Predicted effects of binder swaps against a DUF2007 domain-containing protein

The target is a DUF2007 domain-containing protein from Marinilabiliaceae, and the sequence shown may be only one domain of it.

Target sequence: MKRIIYGHRVDIEIYKALLEEADITCLVKNEFEEAASAGFGSGLPGNADLFVDESDFDKAETIINAYKESNE

The binder is a nanobody, and both chains are numbered sequentially as shown. Starting binder sequence: QVQLVESGGGLVQAGGSLRLSCAASGINLVFLTPAWYRQDPGKQRALVARITPAGRTTYDDSVKGRFTISRDNAKNTVHLQMNSLKPEDTAVYYCNASLRRLGLNYWGQGTQVTVSS

Predicted structure:
Amino acid sequence: MKRIIYGHRVDIEIYKALLEEADITCLVKNEFEEAASAGFGSGLPGNADLFVDESDFDKAETIINAYKESNE
Amino acid sequence: QVQLVESGGGLVQAGGSLRLSCAASGINLVFLTPAWYRQDPGKQRALVARITPAGRTTYDDSVKGRFTISRDNAKNTVHLQMNSLKPEDTAVYYCNASLRRLGLNYWGQGTQVTVSS
């Protein structure tokens, strides 16, 4: 899997929903959980990474960019 | 703003064909689920056909094998090919595009399809 975008959790969950409607498998990695795994616990997490299969990367990027342009 | 504009309706003889088109502006259909609904006088709108962003289609049983929904993401359009038309296909047809998980739901103004016997 390859990271496609990093951002605020609210936005990442929106992008995940868009990709799932297109049958694109994706994974969200919470920045807080990654920091906690490395022994760096902190307050409420604000950001996350979104990952997709490399074969889906171009399609997923197209969908995310189309959504962002529609909301700009 | 977001607009869906239907075209291709009209009067056709039974057994004939029509191709409905829906052009979207102000939003990209690539992440939405376009659909066609019909409305009979005195009734609520009923689903005719739907196509998801993944390309999965759903048809009402009465139109299976006769109607085909398709999308053209490059042109930001969706189409309904209507073959073997029957008088009971007469209705106003509406273009819809939605994404339920995000509360998005858009409608066109409708196009009349009239099938004469």

The structures are computed, and the changes in binding reflect how a structure prediction model scored each variant's interface; nothing here was measured.

Trial 1 made the swap V30L in CDR1 of the binder. Predicted binding was unchanged, so the starting design stayed the running best. V30 had rested against the target's I63, and L30 reached T62, I63 and A66. The larger greasy side chain found more surface to cover, but in this setting the extra contact brought no predicted benefit.

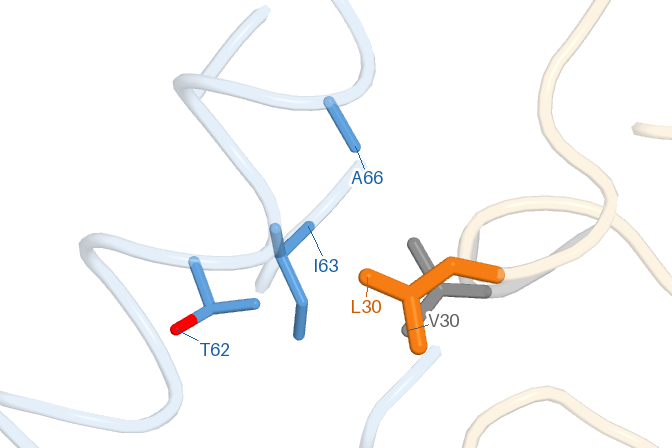
Close-up of V30L with target residues T62, I63 and A66; the old side chain is gray, the new one orange and the target's residues blue. Each close-up shows one of several predicted models, with close polar atoms joined by dashes; only those that persist from model to model count as bonds in the text.

Trial 2 paired G55D in CDR2 with R101K in CDR3. The double variant was a better predicted binder and became the running best. K101 kept both of R101's interactions, lying against the target's A17 and forming a salt bridge with E20, as expected when one positive side chain replaces another. D55, like G55, had no steady contact with the target. The contacts therefore don't explain the gain, and the two swaps can't be credited separately.

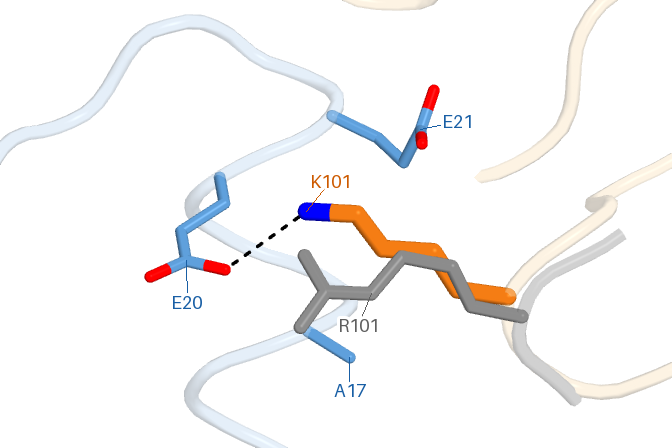
Close-up of R101K with target residues A17, E20 and E21.

Trial 3 combined A54S in CDR2 with L99D in CDR3. It was a far poorer predicted binder, and the running best stayed. A54 had sat against the target's A22 and D23, and L99 against E21. The variant had no reliable predicted placement, so its new contacts can't be read. One likely problem is that D99 brings a negative charge close to the negative E21, though the effect of S54 can't be separated from it.

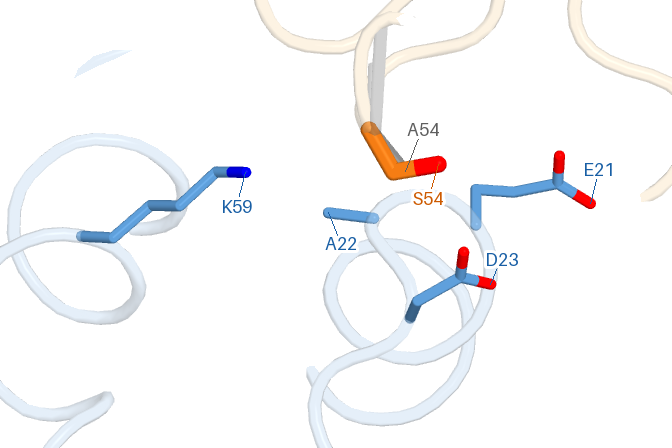
Close-up of A54S, laid onto the earlier design's pose, with target residues E21, A22, D23 and K59.

Trial 4 brought together F31Y in CDR1, P53F in CDR2 and L99Y in CDR3. Together they underperformed badly in silico, and the swaps were dropped. In the running best, F31 covered the target's L18, A66 and Y67, P53 lay against E21 and A22, and L99 touched E21. The model could not place the variant with confidence. All three swaps add bulk or polarity, which may fit poorly, but the trial doesn't show which one did the harm.

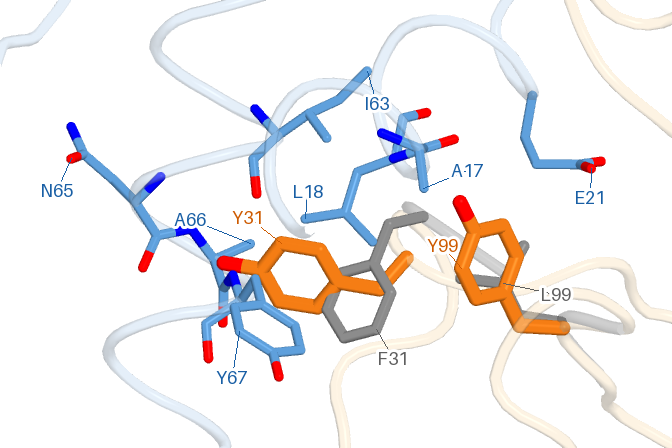
Close-up of F31Y and L99Y, laid onto the earlier design's pose, with target residues A17, L18, E21, I63, N65, A66 and Y67.

Trial 5 tested R56S in CDR2. Predicted binding came out about level with the running best, which was kept. R56 had formed a salt bridge with the target's D23, while S56 made no steady contact. Losing an attraction between opposite charges might be expected to hurt, so this salt bridge probably added little to the prediction in this design.

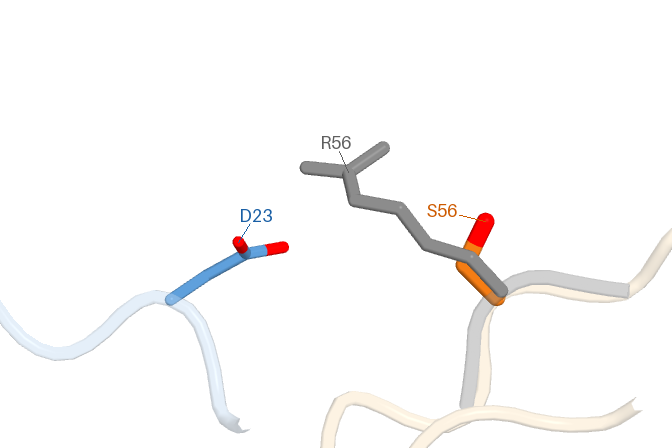
Close-up of R56S with target residue D23.

Trial 6 joined G26K and N28D, both in CDR1, with L102F in CDR3. The result was a large predicted loss, and none of the three was carried forward. G26 had made only a slight contact with the target's S70. N28 lay against A66 while its backbone hydrogen-bonded to S70, and L102 nestled against I14 and L18. No trustworthy pose emerged for the variant. Two swaps altered charge and the third added a bulky ring, so the cause remains open.

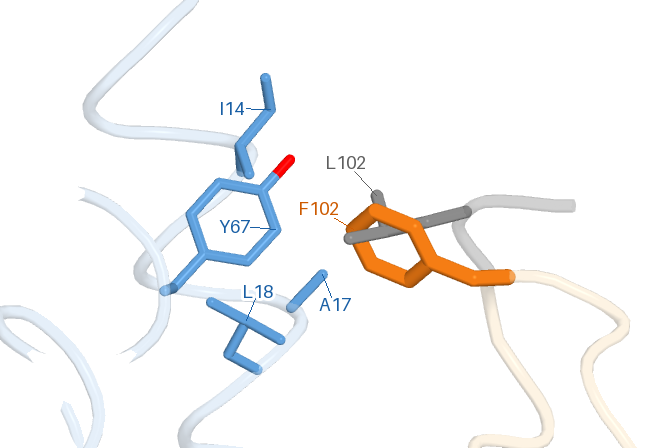
Close-up of L102F with target residues I14, A17, L18 and Y67.

Trial 7 changed three positions at once: F31D in CDR1, P53R in CDR2 and L99I in CDR3. Predicted binding was sharply reduced, leaving the running best in place. The old side chains had covered L18, A66 and Y67 (F31), E21 and A22 (P53), and E21 (L99) on the target. The variant's own placement was too uncertain to interpret. A charged D31 would suit the greasy surface under F31 poorly, which may be part of the answer, but the other two swaps could also have contributed.

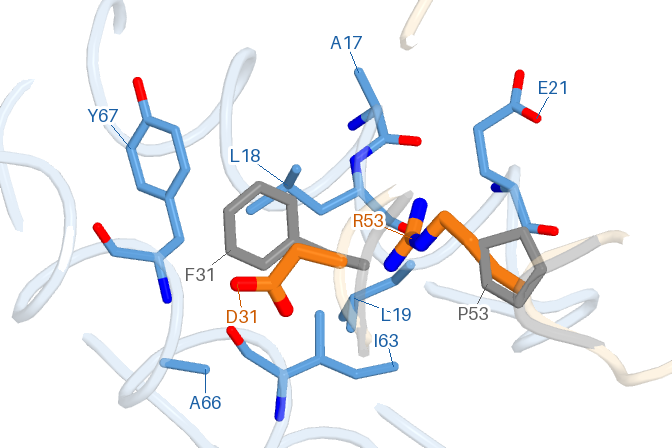
Close-up of F31D and P53R, laid onto the earlier design's pose, with target residues A17, L18, L19, E21, I63, A66 and Y67.

Trial 8 made one swap in CDR3, L99W. It was a far poorer predicted binder than the running best, which stood. L99 had rested against the target's E21, and with W99 the model no longer gave a dependable pose. Since nothing else changed, the loss belongs to this swap. Tryptophan is much larger than leucine, so crowding is a reasonable inference.

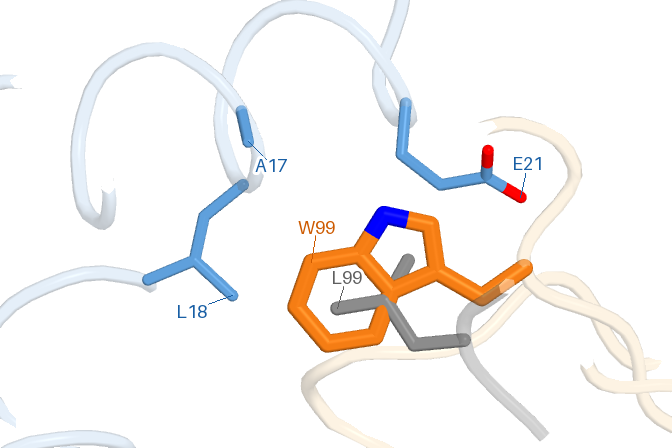
Close-up of L99W with target residues A17, L18 and E21.

Trial 9 tested L102E, also in CDR3. This too was a large predicted loss, and L102 was retained. L102 had lain against the target's I14 and L18, whereas E102 kept only I14. Nearby, L99 moved from E21 to L18, and K101 lost its contact with A17. A negative charge is probably a poor match for the greasy I14 and L18.

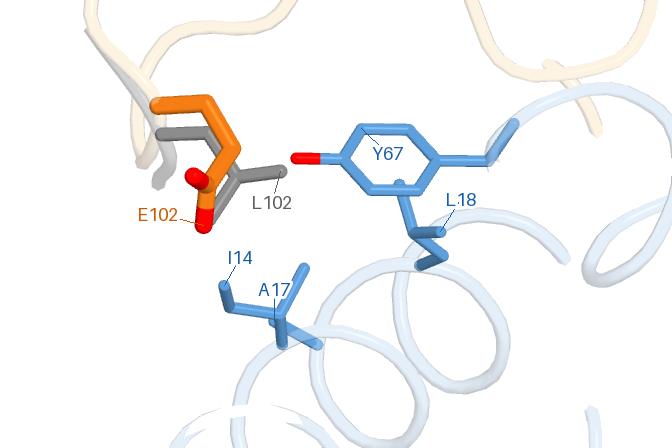
Close-up of L102E with target residues I14, A17, L18 and Y67.

Trial 10 replaced the aromatic residue in CDR1 with the swap F31I. The variant fell far behind the running best in silico and was set aside. F31 had covered the target's L18, A66 and Y67; I31 met I63 and Y67 instead. Isoleucine is greasy too, so greasiness alone does not seem to be enough here. The loss may reflect the smaller side chain and its missing ring.

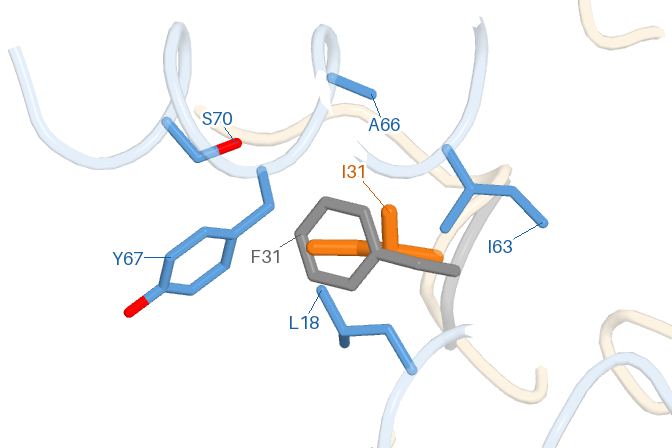
Close-up of F31I with target residues L18, I63, A66, Y67 and S70.

Trial 11 put L99F and L102M together in CDR3. Predicted binding was much reduced, and the running best was unchanged. The two leucines had lain against the target's E21 (L99) and against I14 and L18 (L102). The variant had no confident placement to compare. Both new side chains are hydrophobic, so a loss of greasy character doesn't explain the result; shape may matter, but the pair can't be untangled.

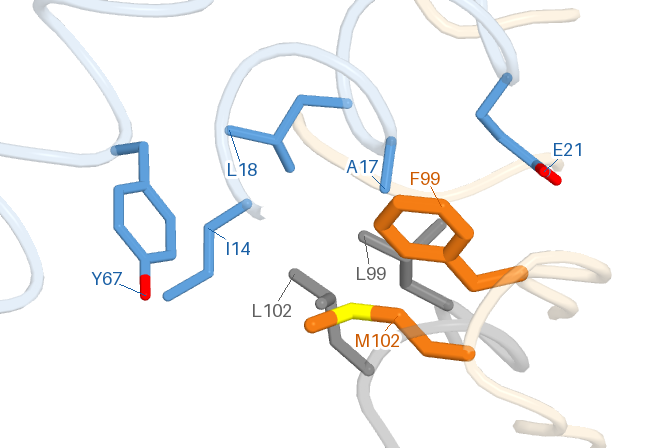
Close-up of L99F and L102M with target residues I14, A17, L18, E21 and Y67.

Trial 12 tested P34Q, at the end of CDR1. It outperformed the running best in silico and replaced it. Neither P34 nor Q34 had a steady contact with the target, so any effect must be indirect. Elsewhere, T33 gained a hydrogen bond to the target's E21, and L99 now reached L18 as well as E21. Those new contacts may account for the improvement, though how Q34 led to them isn't clear.

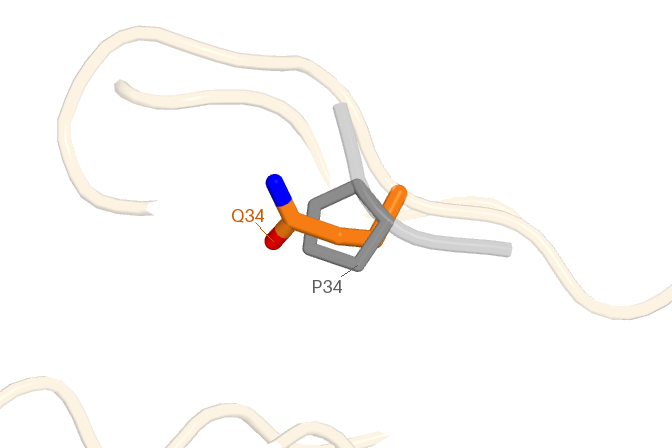
Close-up of P34Q, with no target residue close enough to be drawn.

Trial 13 combined N28Q and V30L in CDR1 with R56K in CDR2. The triple variant was a better predicted binder and became the running best. Q28 kept N28's contact with the target's A66 and its backbone hydrogen bond to S70, and added a hydrogen bond to E69. V30 had made only a slight contact with A66, while L30 covered T62, I63 and A66. K56 preserved the salt bridge with D23. The added CDR1 contacts are a plausible source of the gain, but the three swaps were not tested apart in this design.

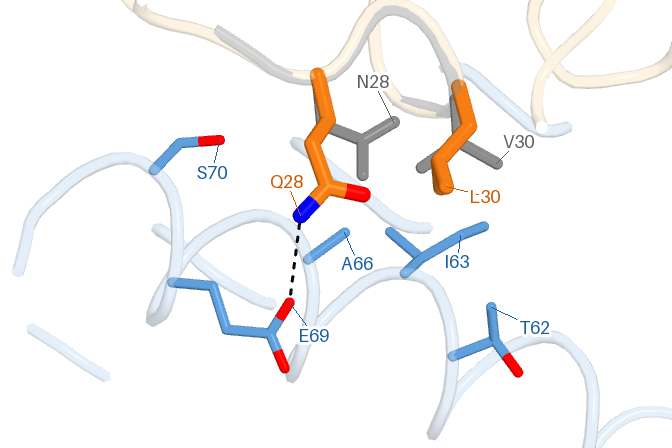
Close-up of N28Q and V30L with target residues T62, I63, A66, E69 and S70.

Trial 14 made the small change A54V in CDR2. The predicted loss was large, and A54 was kept. V54 still lay against the target's A22 and D23, just as A54 had, but F31 lost a contact with S70 and K56 lost its salt bridge with D23. The extra bulk of valine may have disturbed its surroundings, even though its own contacts look intact.

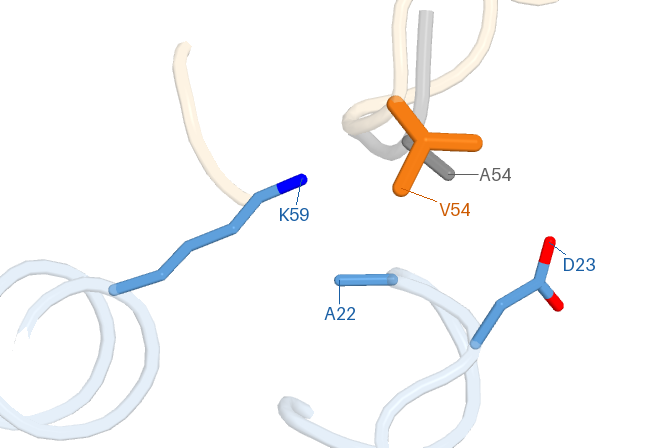
Close-up of A54V with target residues A22, D23 and K59.

Trial 15 grouped G26I and I27T in CDR1 with K56N in CDR2. The variant was a poorer predicted binder, and the running best held. Positions 26 and 27 made only slight contact with the target's S70 before and after. N56 exchanged K56's salt bridge with D23 for a hydrogen bond. Losing that charge could have contributed, but R56S had cost nothing in an earlier design, so the cause is uncertain.

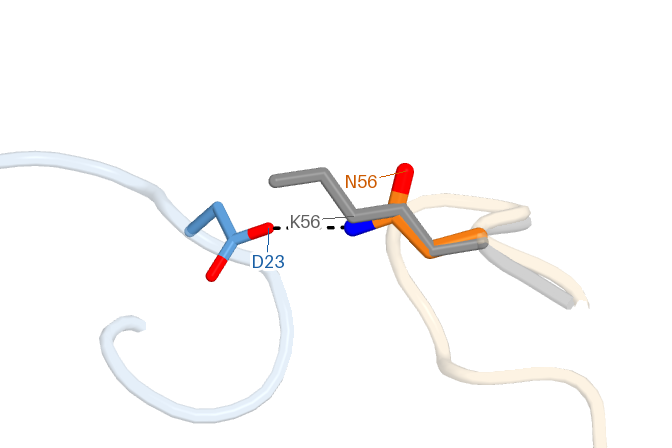
Close-up of K56N with target residue D23.

Trial 16 paired T33H in CDR1 with A54V in CDR2. Predicted binding dropped steeply, and neither swap was carried forward. H33 kept the hydrogen bond to the target's E21 and also lay against it. V54 kept A22 but lost D23, P53 came away from E21 and A22, and L99 lost L18. The added bulk at position 54 may again have been harmful, although H33 could share the blame.

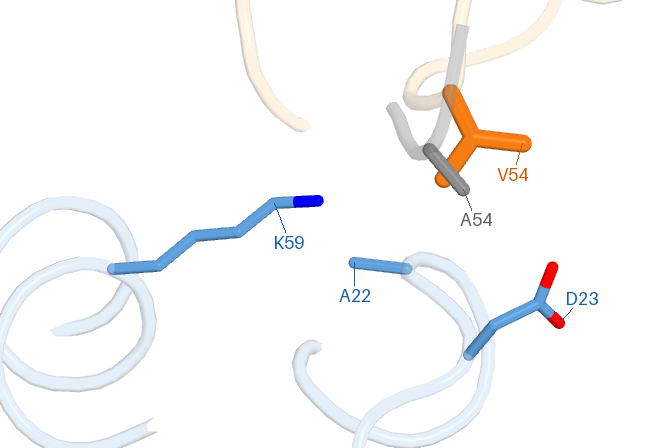
Close-up of A54V with target residues A22, D23 and K59.

Trial 17 joined G26V and F31R in CDR1 with A54F in CDR2. It was a far poorer predicted binder, so the running best remained. F31 had covered the target's L18, A66, Y67 and S70, A54 had sat against A22 and D23, and G26 had made slight contact with S70. The variant could not be placed reliably. A charged R31 on a largely greasy patch and a large ring at position 54 both look unfavorable, but their effects can't be separated.

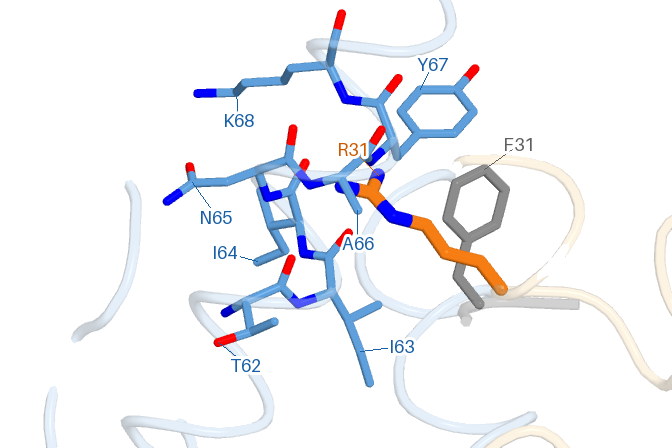
Close-up of F31R, laid onto the earlier design's pose, with target residues T62, I63, I64, N65, A66, Y67 and K68.

Trial 18 combined Q28T and F31I in CDR1 with L99N in CDR3. The outcome was another large predicted loss, and the swaps were discarded. T28 kept A66 and the backbone hydrogen bond to S70 but lost the one to the target's E69. I31 kept L18 and Y67 but gave up A66 and S70. N99 kept E21 but not L18, and L30 lost A66. The smaller or more polar side chains probably covered the greasy surface less well.

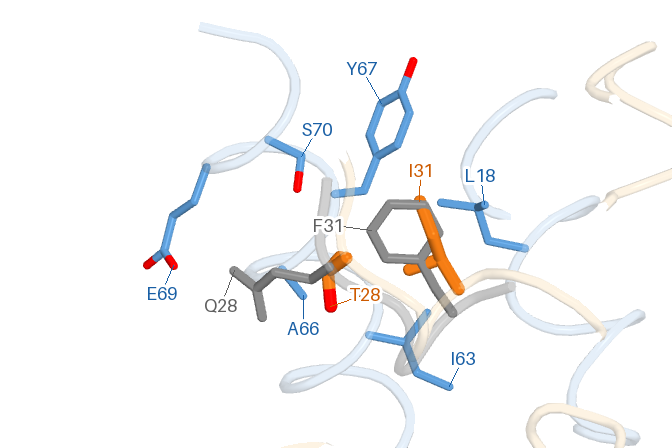
Close-up of F31I and Q28T with target residues L18, I63, A66, Y67, E69 and S70.

Trial 19 made two swaps in CDR2, P53Y and K56F. Together they were far poorer than the running best in silico, and it was left as it was. P53 had lain against the target's E21 and A22, and K56 had formed its salt bridge with D23. No confident pose was found for the variant. F56 cannot replace a positive charge, and both new rings are bulky, but the trial doesn't show which swap mattered more.

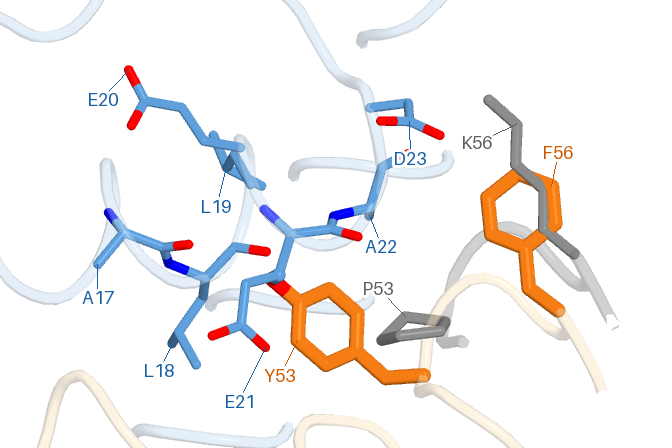
Close-up of P53Y and K56F with target residues A17, L18, L19, E20, E21, A22 and D23.

The overall best is therefore the design from trial 13, which carries N28Q, V30L, P34Q, G55D, R56K and R101K. It is predicted to bind far better than the starting design, with a confident computed interface.

Final binder sequence: QVQLVESGGGLVQAGGSLRLSCAASGIQLLFLTQAWYRQDPGKQRALVARITPADKTTYDDSVKGRFTISRDNAKNTVHLQMNSLKPEDTAVYYCNASLRKLGLNYWGQGTQVTVSS

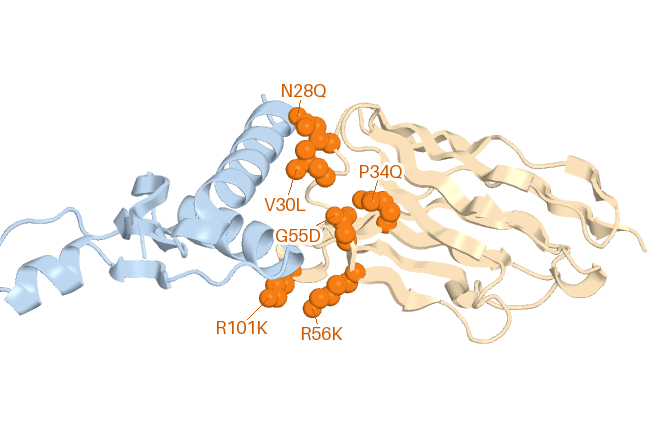
The whole final complex, with the target pale blue, the binder pale orange and the side chains that differ from the start shown as orange spheres.

The predictions favor a binder that covers the target's greasy helical surface closely and places positive charge near its acidic residues. F31 is central, lying against L18, A66, Y67 and S70. Every replacement there came with a large predicted loss, and F31I did so alone, so a phenylalanine is the safest choice. In CDR3, L102 covers I14, A17 and L18, while L99 covers L18 and E21. Both positions favor leucine: L102E and L99W each failed alone, and the other replacements failed in combinations.

Position 54 favors a small side chain beside A22 and D23. Valine was harmful there by itself, while serine and phenylalanine were tried only alongside other swaps. P53, against E21 and A22, is best kept, though its replacements were never tested alone.

Position 101 favors a positive side chain that can pair with E20; arginine and lysine both did so. At position 56, a lysine or arginine can pair with D23, but the loss of that pairing was tolerated once, so it looks helpful at most. Q28 and L30 add contacts along A66 and its neighbors, and belong to a combination that improved the prediction; V30L alone, in the starting design, changed nothing. P34Q shows that a residue without target contact can still matter, while the value of D55 remains unresolved.

What to avoid, on these predictions, is charge on the greasy patches under F31 and L102, extra bulk at positions 54 and 99, and the assumption that a swap is safe because it keeps its own contacts.